Mutating a nanobody against Immunity protein 50

The target is Immunity protein 50 from Pseudomonas, possibly a single domain of it: MKHWNELDGSIFLSKIFSYPVEIGKIALFSFTIENDQPSISMDFDIPEFPDNLPEKWKSTEYNMCRTGITCNDIKDLKILNLPVHEVFTVQINRENDYFTFEAISDSASIKFNTKFISITEPTVYINGPDDYYFK

The starting binder is a 121-residue nanobody: QVQLQESGGGLEQPGGSLRLSCATSGVTRPLVIMGWYRQAPGKQRELVATFIGGGSTKYADFVEGRFTISRDNAKNTVYLQMNGLRPEDTAVYYCHATPKLWAPEEGDQYWGQGTQVTVSS

The two are predicted to dock like this:
């Protein structure tokens, strides 16, 4: 898959972005396993920012975009090292009956198969002044 | 192909003013960071001022309130109003843009050719 717009739950994402949003780098915020479901939820920042904002958001100096995924019916979960607050490169492939998910960083990896995957609705927020945007 | 074209540089006296412009064309992804860097001879390129995301701005400390970044979205143009110019502001000023708020890759960085600003007494 090439774009977040291809996932279930992407209607709002497709409204606030005028171009398809490529699946690529994420800044991981949270990673939750519900082992009895089994499910995985992830919240993360994407490096893109909406260019077709709802009117309520236009008067605010937002500078970050957060979204997430919810994955259900997980199999073959492999985690190498603790996936903490860092940047991962994500790949998602559609198979016949399931999706493969892979997130790899310099120090960690998360890999699994999931029958169902959906994207959460993006939000925008303000991160305080610092210069990590240009590091 | 994204292209950035600067204009408005030139020679000015200390305390004078210049307005730099950067026009963009060929955009295929929203440019979410857009602003100005400068480079003096023998120095590293440094941030001057930039827009981030929905309208947040960042200024380098050396600006000290003398410069103001602005934009005209209808013209796809960003401006740098430079007031109170000093000899140490002498540099080539570059327009910069990227479609990535963070972790841009090589193909995500766009630079103009630069416009010379010279401040001399």
């Amino acid at each position: 898959m090439k774009h977040w717009n291809e996932l279930d739950g992407s209607i709002f994402l497709s409204k606030i972005f005028s171009y398809p949003v490529e699946i690529g780098k994420i800044a991981l915020f949270s990673f939750t396993i519900e082992n009895d479901q089994p499910s995985i939820s992830m919240d993360f920042d994407i490096p893109e920012f909406p260019d077709n904002l709802p009117e309520k958001w236009k008067s605010t100096e937002y500078n970050m975009c957060r979204t997430g995924i919810t994955c259900n019916d997980i199999k073959d979960l492999k985690i190498l090292n603790l996936p903490v607050h860092e940047v991962f490169t994500v790949q998602i492939n559609r198979e016949n009956d399931y999706f493969t998910f892979e997130a790899i960083s310099d120090s960690a990896s998360i890999k699994f198969n999931t029958k169902f995957i959906s994207i959460t609705e993006p939000t925008v927020y303000i991160n305080g002044p610092d210069d990590y945007y240009f590091k | 192909q994204v292209q950035l074209q600067e204009s408005g540089g030139g020679l000015e006296q200390p305390g004078g003013s210049l307005r730099l412009s950067c026009a963009t064309s060929g955009v295929t992804r929203p440019l979410v960071i857009m602003g100005w860097y400068r480079q003096a001879p023998g120095k590293q390129r440094e941030l001057v001022a930039t827009f981030i995301g929905g309208g947040s701005t960042k200024y380098a400390d050396f600006v000290e309130g003398r410069f103001t970044i602005s934009r005209d979205n209808a013209k796809n143009t960003v401006y740098l109003q430079m007031n109170g110019l000093r000899p140490e502001d002498t540099a080539v000023y570059y327009c910069h843009a990227t479609p990535k708020l963070w972790a841009p890759e090589e193909g995500d960085q766009y630079w103009g050719q630069g416009t010379q600003v010279t401040v001399s007494s």

Residues are numbered sequentially along each chain, without an antibody numbering scheme. Every structure here was predicted, and every verdict on binding came from scoring those models, not from measurement.

The site included the target's loop from Pro47 to Asp51, neighbouring strand residues, a patch around Tyr62, and a helix ending at Phe134. The binder's CDR1 lay against target Tyr19, Phe49 and Asp51, while CDR2 reached Tyr62 and the helix. CDR3 ran along target Pro47, setting its Trp102 against target Lys25, Ile26, Ala27, Asp45, Ile46 and Val87. All mutations below are in the binder, and each candidate was compared with the reference, the best design up to that point.

The first candidate was Ile52Val + Leu101Ile + Glu105Asn. Ile52 had rested on target Tyr133 and Phe134, and Glu105 had formed a salt bridge with target Lys25. Leu101 had lain against target Pro47 and Phe49, with a backbone hydrogen bond to Pro47. The candidate scored far below the reference and had no reliable pose. Reshaped hydrophobic contacts or the missing charge could each have contributed.

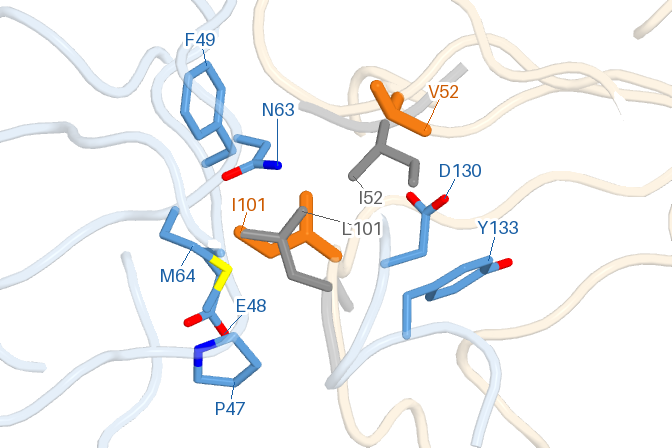
Leu101Ile and Ile52Val near target Pro47, Phe49 and Tyr133, with old side chains gray, new ones orange and target residues blue. Here and below, any dashes link polar atoms that lie close in one sampled model; a bond that most other predictions lack is treated as absent in the text.

Leu101Gly removed the side chain that met target Pro47 and Phe49. It was predicted to impair binding severely, and no dependable complex emerged. Glycine can still make a backbone hydrogen bond, so the loss probably reflected missing hydrophobic bulk or a looser loop.

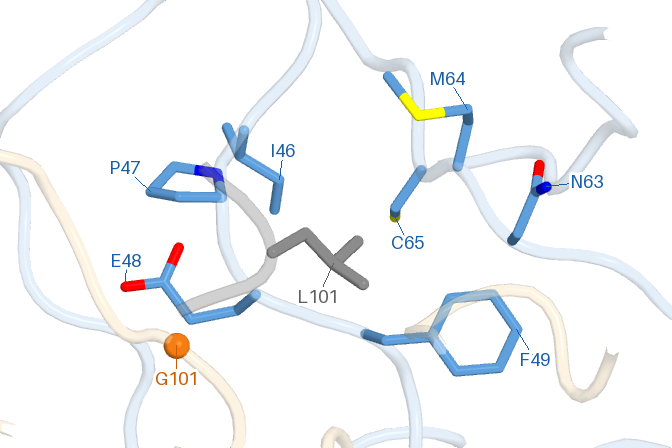
Leu101Gly laid onto the reference pose, near target Pro47, Glu48 and Phe49.

Thr28Arg + Leu101Asn + Trp102Glu changed a CDR1 residue that grazed target Tyr19, along with the leucine on Pro47 and the tryptophan on the target's strands. This was a much poorer predicted binder, with uncertain placement. Polar groups likely suited that largely nonpolar surface badly, though no single mutation could be blamed.

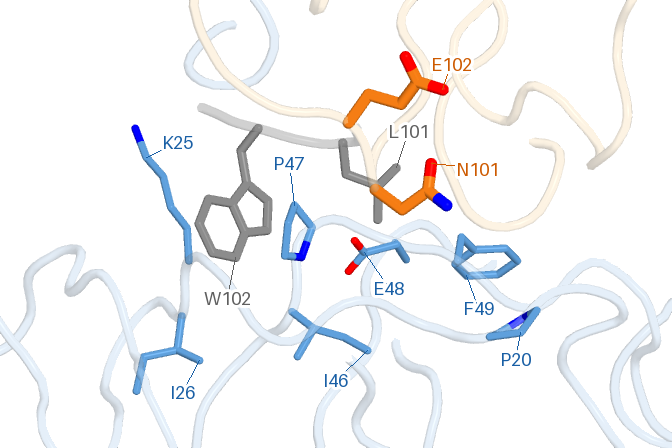
Trp102Glu and Leu101Asn laid onto the reference pose, near target Ile26, Ile46, Pro47 and Phe49.

Arg29Ile replaced a CDR1 arginine that only brushed target Tyr19. It ranked far lower, and the model could not place it with confidence. So light a contact did not explain so large a drop. Perhaps a nonpolar, beta-branched residue disturbed the loop's shape.

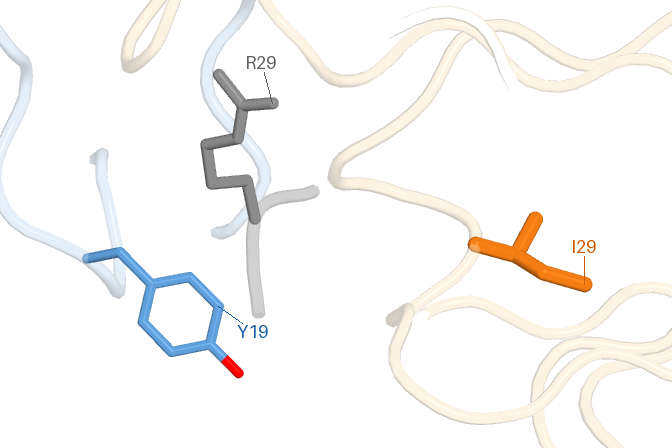
Arg29Ile laid onto the reference pose, beside target Tyr19.

Thr28Ser took a methyl group from the threonine at the edge of target Tyr19. Predicted binding was worse. The serine had no consistent contact with the target, so threonine may have supplied a little packing or helped hold CDR1 in shape.

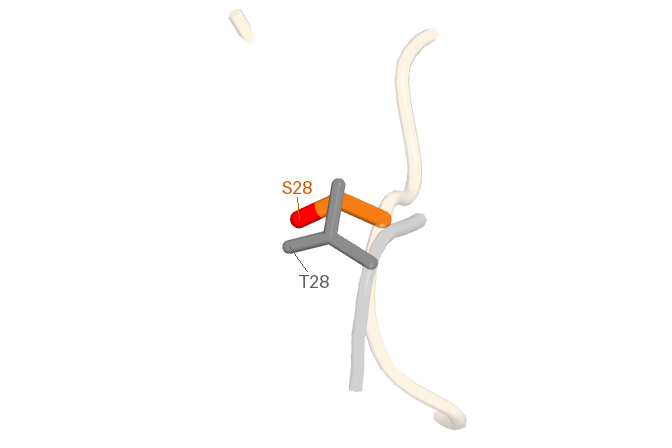
Thr28Ser, with no target residue close enough to be drawn.

Leu101Lys + Trp102Arg put positive charges in place of the CDR3 pair that covered target Ile26, Ile46, Pro47 and Phe49. The result scored far below the reference, with no trustworthy pose. Although target Asp45 and Glu48 were nearby, their charges apparently could not make up for the lost hydrophobic fit.

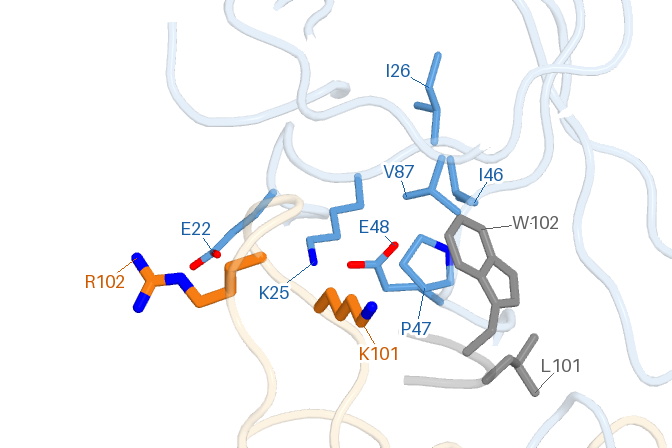
Trp102Arg and Leu101Lys laid onto the reference pose, near target Lys25, Ile46, Pro47 and Glu48.

Next came Val32Gly + Thr50Val + Ser56Phe. Val32 had leaned on target Phe49 and Thr50 on target Phe134, while Ser56 had skimmed target Glu61 and Asn63. The combination was predicted to improve binding and became the reference. Phe56 settled against target Asn63 and Ile126, Val50 kept the Phe134 contact, and Gly32 hardly reached Phe49. Elsewhere, binder Pro30, Ile52 and Leu101 picked up target Phe49, Asn63 and Glu48 respectively, while binder Lys100 and Trp102 lost their packing on Glu48 and Lys25. The new aromatic surface was a plausible source of the gain, but it was not tested alone.

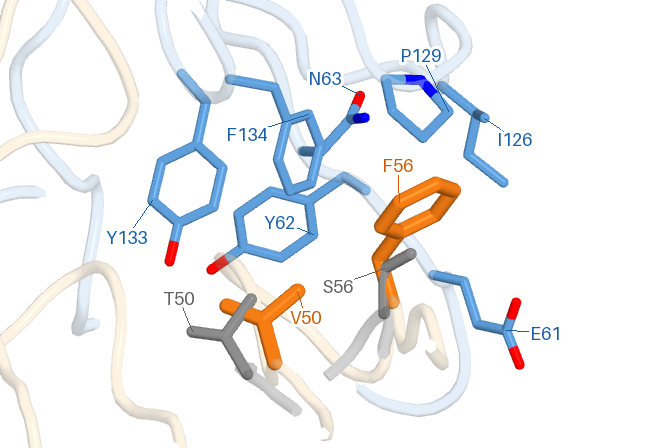
Ser56Phe and Thr50Val near target Asn63, Ile126 and Phe134.

Pro99Leu changed a CDR3 residue in marginal contact with target Phe49. It ranked higher and was carried forward. Leucine touched Phe49 just as lightly, so the contacts offered no explanation. Releasing proline's backbone constraint may have let the loop sit more comfortably.

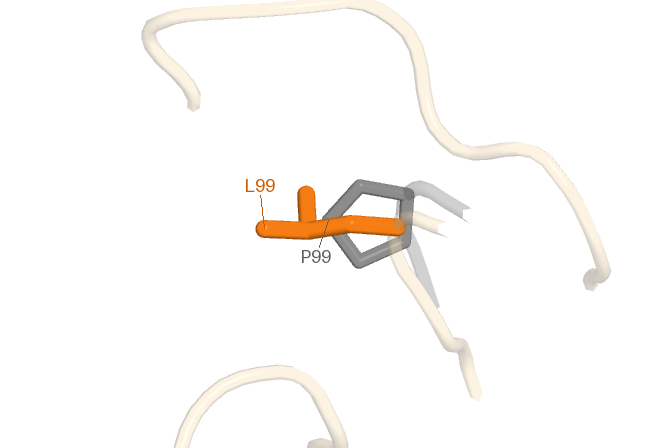
Pro99Leu, with no target residue near enough to appear.

Thr98Ser + Glu105Asp shortened two CDR3 side chains. Thr98 had no regular partner on the target, and Glu105 by now only grazed target Lys25. This better predicted binder became the reference. Asp105 formed a salt bridge with Lys25, the backbone of binder Ala103 hydrogen-bonded to the same lysine, and binder Lys100 packed on target Glu48 again. The shorter acid may have positioned its charge better, although Ser98, still out of contact, could have helped through loop shape.

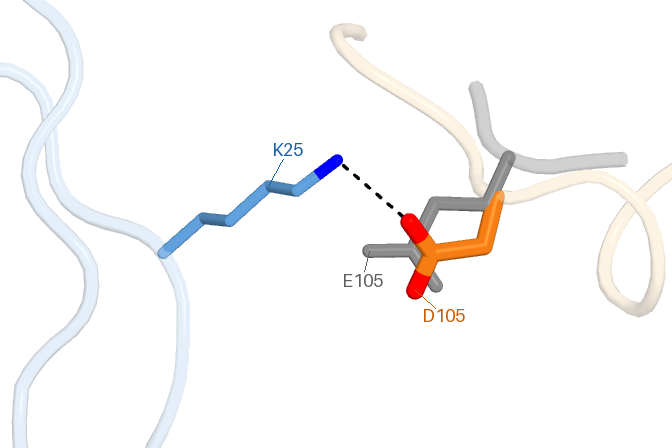
Glu105Asp beside target Lys25.

Gly54Leu added a side chain where the CDR2 backbone hydrogen-bonded to that of target Tyr62. It scored below the reference. The bond survived, leucine packed on Tyr62, and binder Trp102 reached target Tyr132. However, a salt bridge from binder Lys58 to target Asp131 disappeared. The added bulk may have nudged CDR2 out of position, costing more than the extra packing returned.

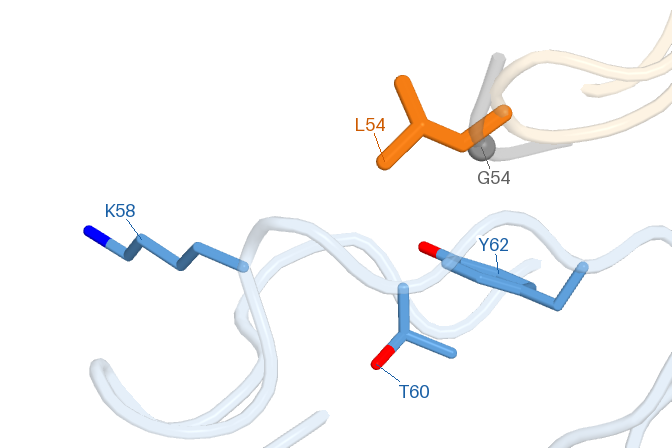
Gly54Leu near target Lys58, Thr60 and Tyr62.

Val50Thr + Phe56Ser restored two starting residues. Val50 no longer had a consistent target contact, whereas Phe56 lay on target Asn63 and Ile126. The candidate was predicted to bind worse, and its pose shifted. Ser56 met target Glu61, Thr50 brushed target Tyr132, and binder Tyr37 hydrogen-bonded to the backbone of target Phe134. Binder Pro30 left target Tyr19 and Phe49, and Ile52 traded target Asn63 for Tyr132. This supported Val50 and Phe56 as a pair, with the ring the likelier anchor.

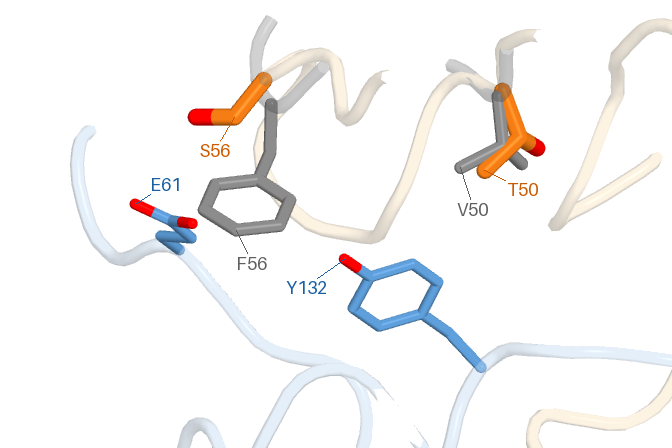
Phe56Ser and Val50Thr near target Glu61 and Tyr132, with the old binder laid onto the new pose.

Ser98Gly + Leu101Val + Gln109Glu altered two residues without lasting target contacts, plus the leucine that now spanned target Pro47, Glu48, Phe49 and Met64. It ranked much lower. Val101 kept the backbone bond to Pro47 but packed only on target Phe49 and Tyr133, while Gly98 and Glu109 stayed out of contact. In CDR2, Gly54 lost its bond to target Tyr62 and Phe56 lost target Ile126. Valine may have been too short for the space, though glycine could also have loosened CDR3.

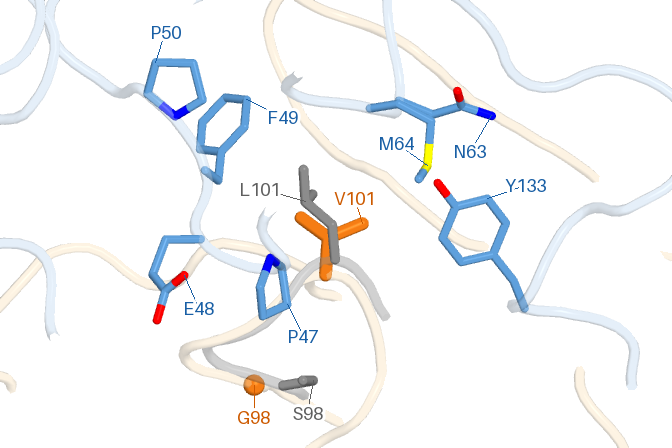
Leu101Val and Ser98Gly, with target Pro47, Phe49, Met64 and Tyr133.

Gly32Asp + Phe56Tyr + Leu101Ile changed the glycine beside target Phe49, the ring on target Asn63 and Ile126, and the leucine on the Pro47 loop. Predicted binding fell sharply, leaving no credible pose. An acid near target Asp51, an added hydroxyl and branching closer to the backbone were all possible causes.

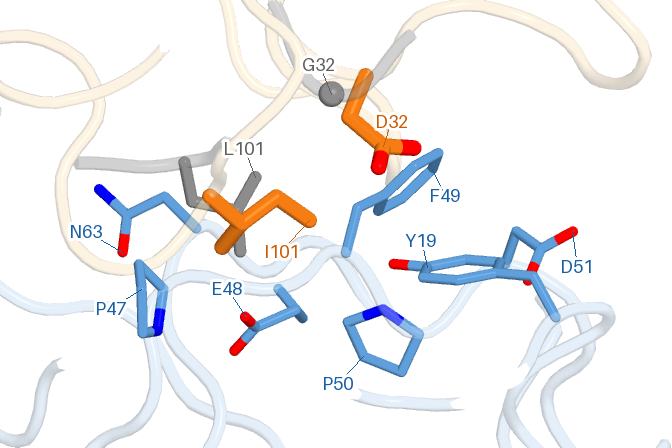
Leu101Ile and Gly32Asp laid onto the reference pose, near target Pro47, Phe49 and Asp51.

In Leu31Ile + Ala97Lys, the original leucine had just reached target Phe49 and the alanine had no stable target contact. The pair scored far below the reference. Ile31 packed on target Phe49 and Asp51, and Lys97 found no partner. Binder Pro30 lost Phe49, Phe56 lost target Asn63, and the backbone bond to target Tyr62 moved from Gly54 to Gly53. The loops seemed to have slipped, so a local gain in packing came with losses elsewhere.

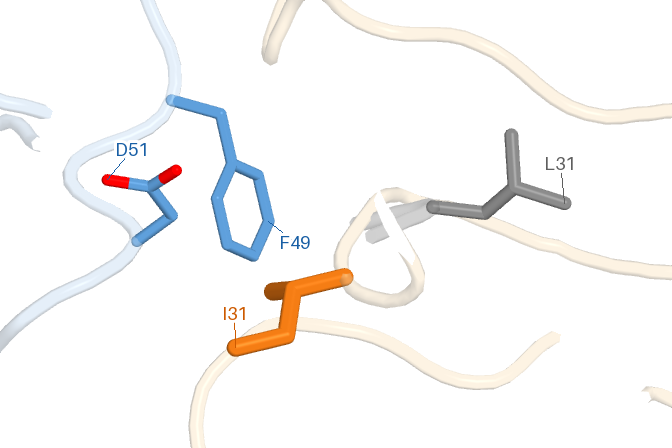
Leu31Ile near target Phe49 and Asp51, with the old binder laid onto the new pose.

Ile52Glu put an acid where isoleucine packed on target Asn63. It was a far poorer predicted binder, and its placement was unreliable. Partly burying a charge is costly, which may be why glutamate could not stand in for this hydrophobic side chain.

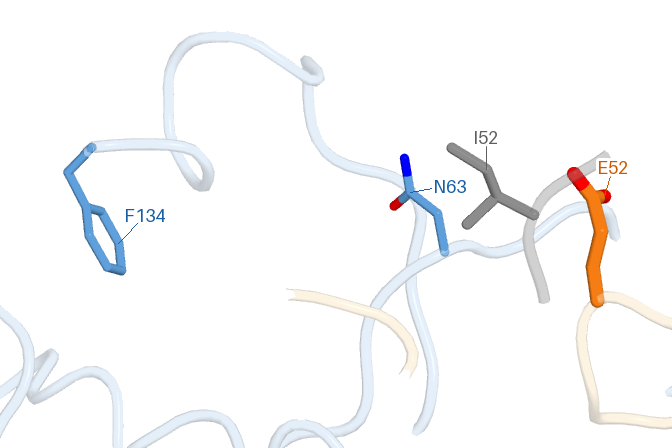
Ile52Glu near target Asn63 and Phe134.

Ile52Leu + Ser98Val + Pro104Tyr revisited the contact with target Asn63, enlarged a serine that stood clear of the target, and replaced a proline lightly touching target Lys25 and Tyr132. It ranked far lower, without a convincing pose. Leucine's different shape might have mattered, as might a bulky tyrosine replacing a proline that stiffened CDR3.

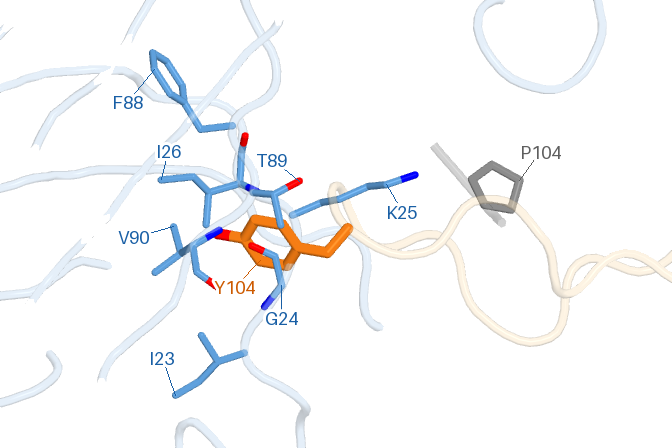
Pro104Tyr laid onto the reference pose, near target Gly24, Lys25 and Ile26.

Gly53Ser + Ser98Ala changed a glycine that skirted target Phe49 and Tyr62, and the same noncontacting serine. The pair was predicted to impair binding greatly. Ser53 packed on Phe49 and Ala98 made no steady contact. Binder Val50 and Leu101 gained target Tyr133 and Asn63, but Lys100 lost its packing on target Glu48 and Ala103 its bond to target Lys25. Either small change may have altered the loop geometry.

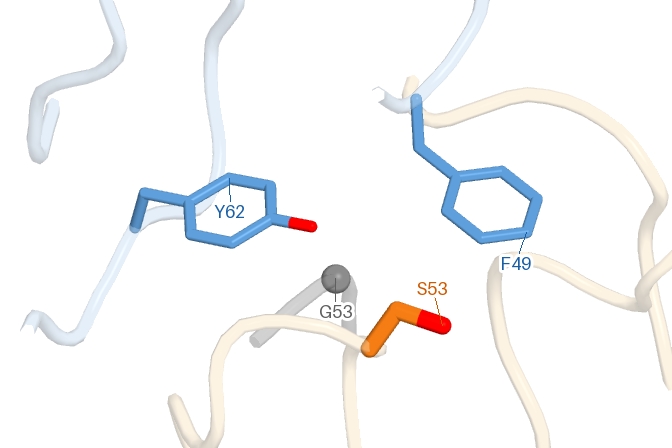
Gly53Ser near target Phe49 and Tyr62.

Gly54Ile + Leu101Val + Ala103Gly changed residues whose backbones bonded to target Tyr62, Pro47 and Lys25 respectively. The candidate scored far below the reference. Those bonds all persisted, Ile54 packed on target Phe49 and Tyr62, and binder Trp102 regained Lys25. Val101, however, did not reach target Glu48 or Met64. Intact hydrogen bonds were apparently not enough when the fit around them changed.

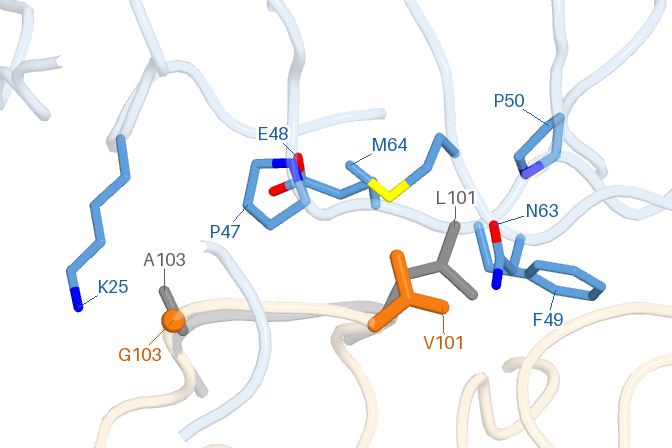
Leu101Val and Ala103Gly near target Lys25, Pro47, Glu48 and Met64.

The best design overall carried Val32Gly + Thr50Val + Ser56Phe + Thr98Ser + Pro99Leu + Glu105Asp. It ranked far higher than the start and had a confidently predicted interface.

Its sequence is: QVQLQESGGGLEQPGGSLRLSCATSGVTRPLGIMGWYRQAPGKQRELVAVFIGGGFTKYADFVEGRFTISRDNAKNTVYLQMNGLRPEDTAVYYCHASLKLWAPDEGDQYWGQGTQVTVSS

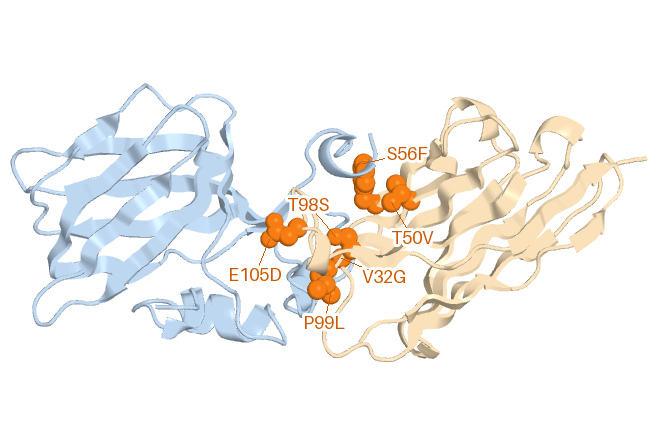
The final complex, with the target pale blue, the binder pale orange and side chains that differ from the start as orange spheres.

For this target, the predictions favor a hydrophobic centre in CDR3. Binder Leu101 covered target Pro47, Glu48, Phe49 and Met64, and Trp102 lay on Ile26, Ala27, Ile46 and Val87, both adding hydrogen bonds to the target's backbone. Every candidate that replaced either scored far lower, though only Leu101Gly was tested alone. Nearby, the models favor a short acid at binder position 105 facing target Lys25, supported by Ser98 and Leu99.

In CDR2, they favor Ile52 against target Asn63, an aromatic Phe56 on Asn63 and Ile126 together with Val50, and glycine at 54 bonding to target Tyr62, with Gly53 beside it. Binder Lys58 paired with target Asp131, while Arg29 and Pro30 held CDR1 against target Tyr19. The changes to avoid, by these predictions, are charges at binder positions 52, 101 and 102, a smaller or beta-branched residue at 101, and bulk at 54. Light contact was no licence to mutate either, since replacing Thr28 or Arg29 alone lowered predicted binding.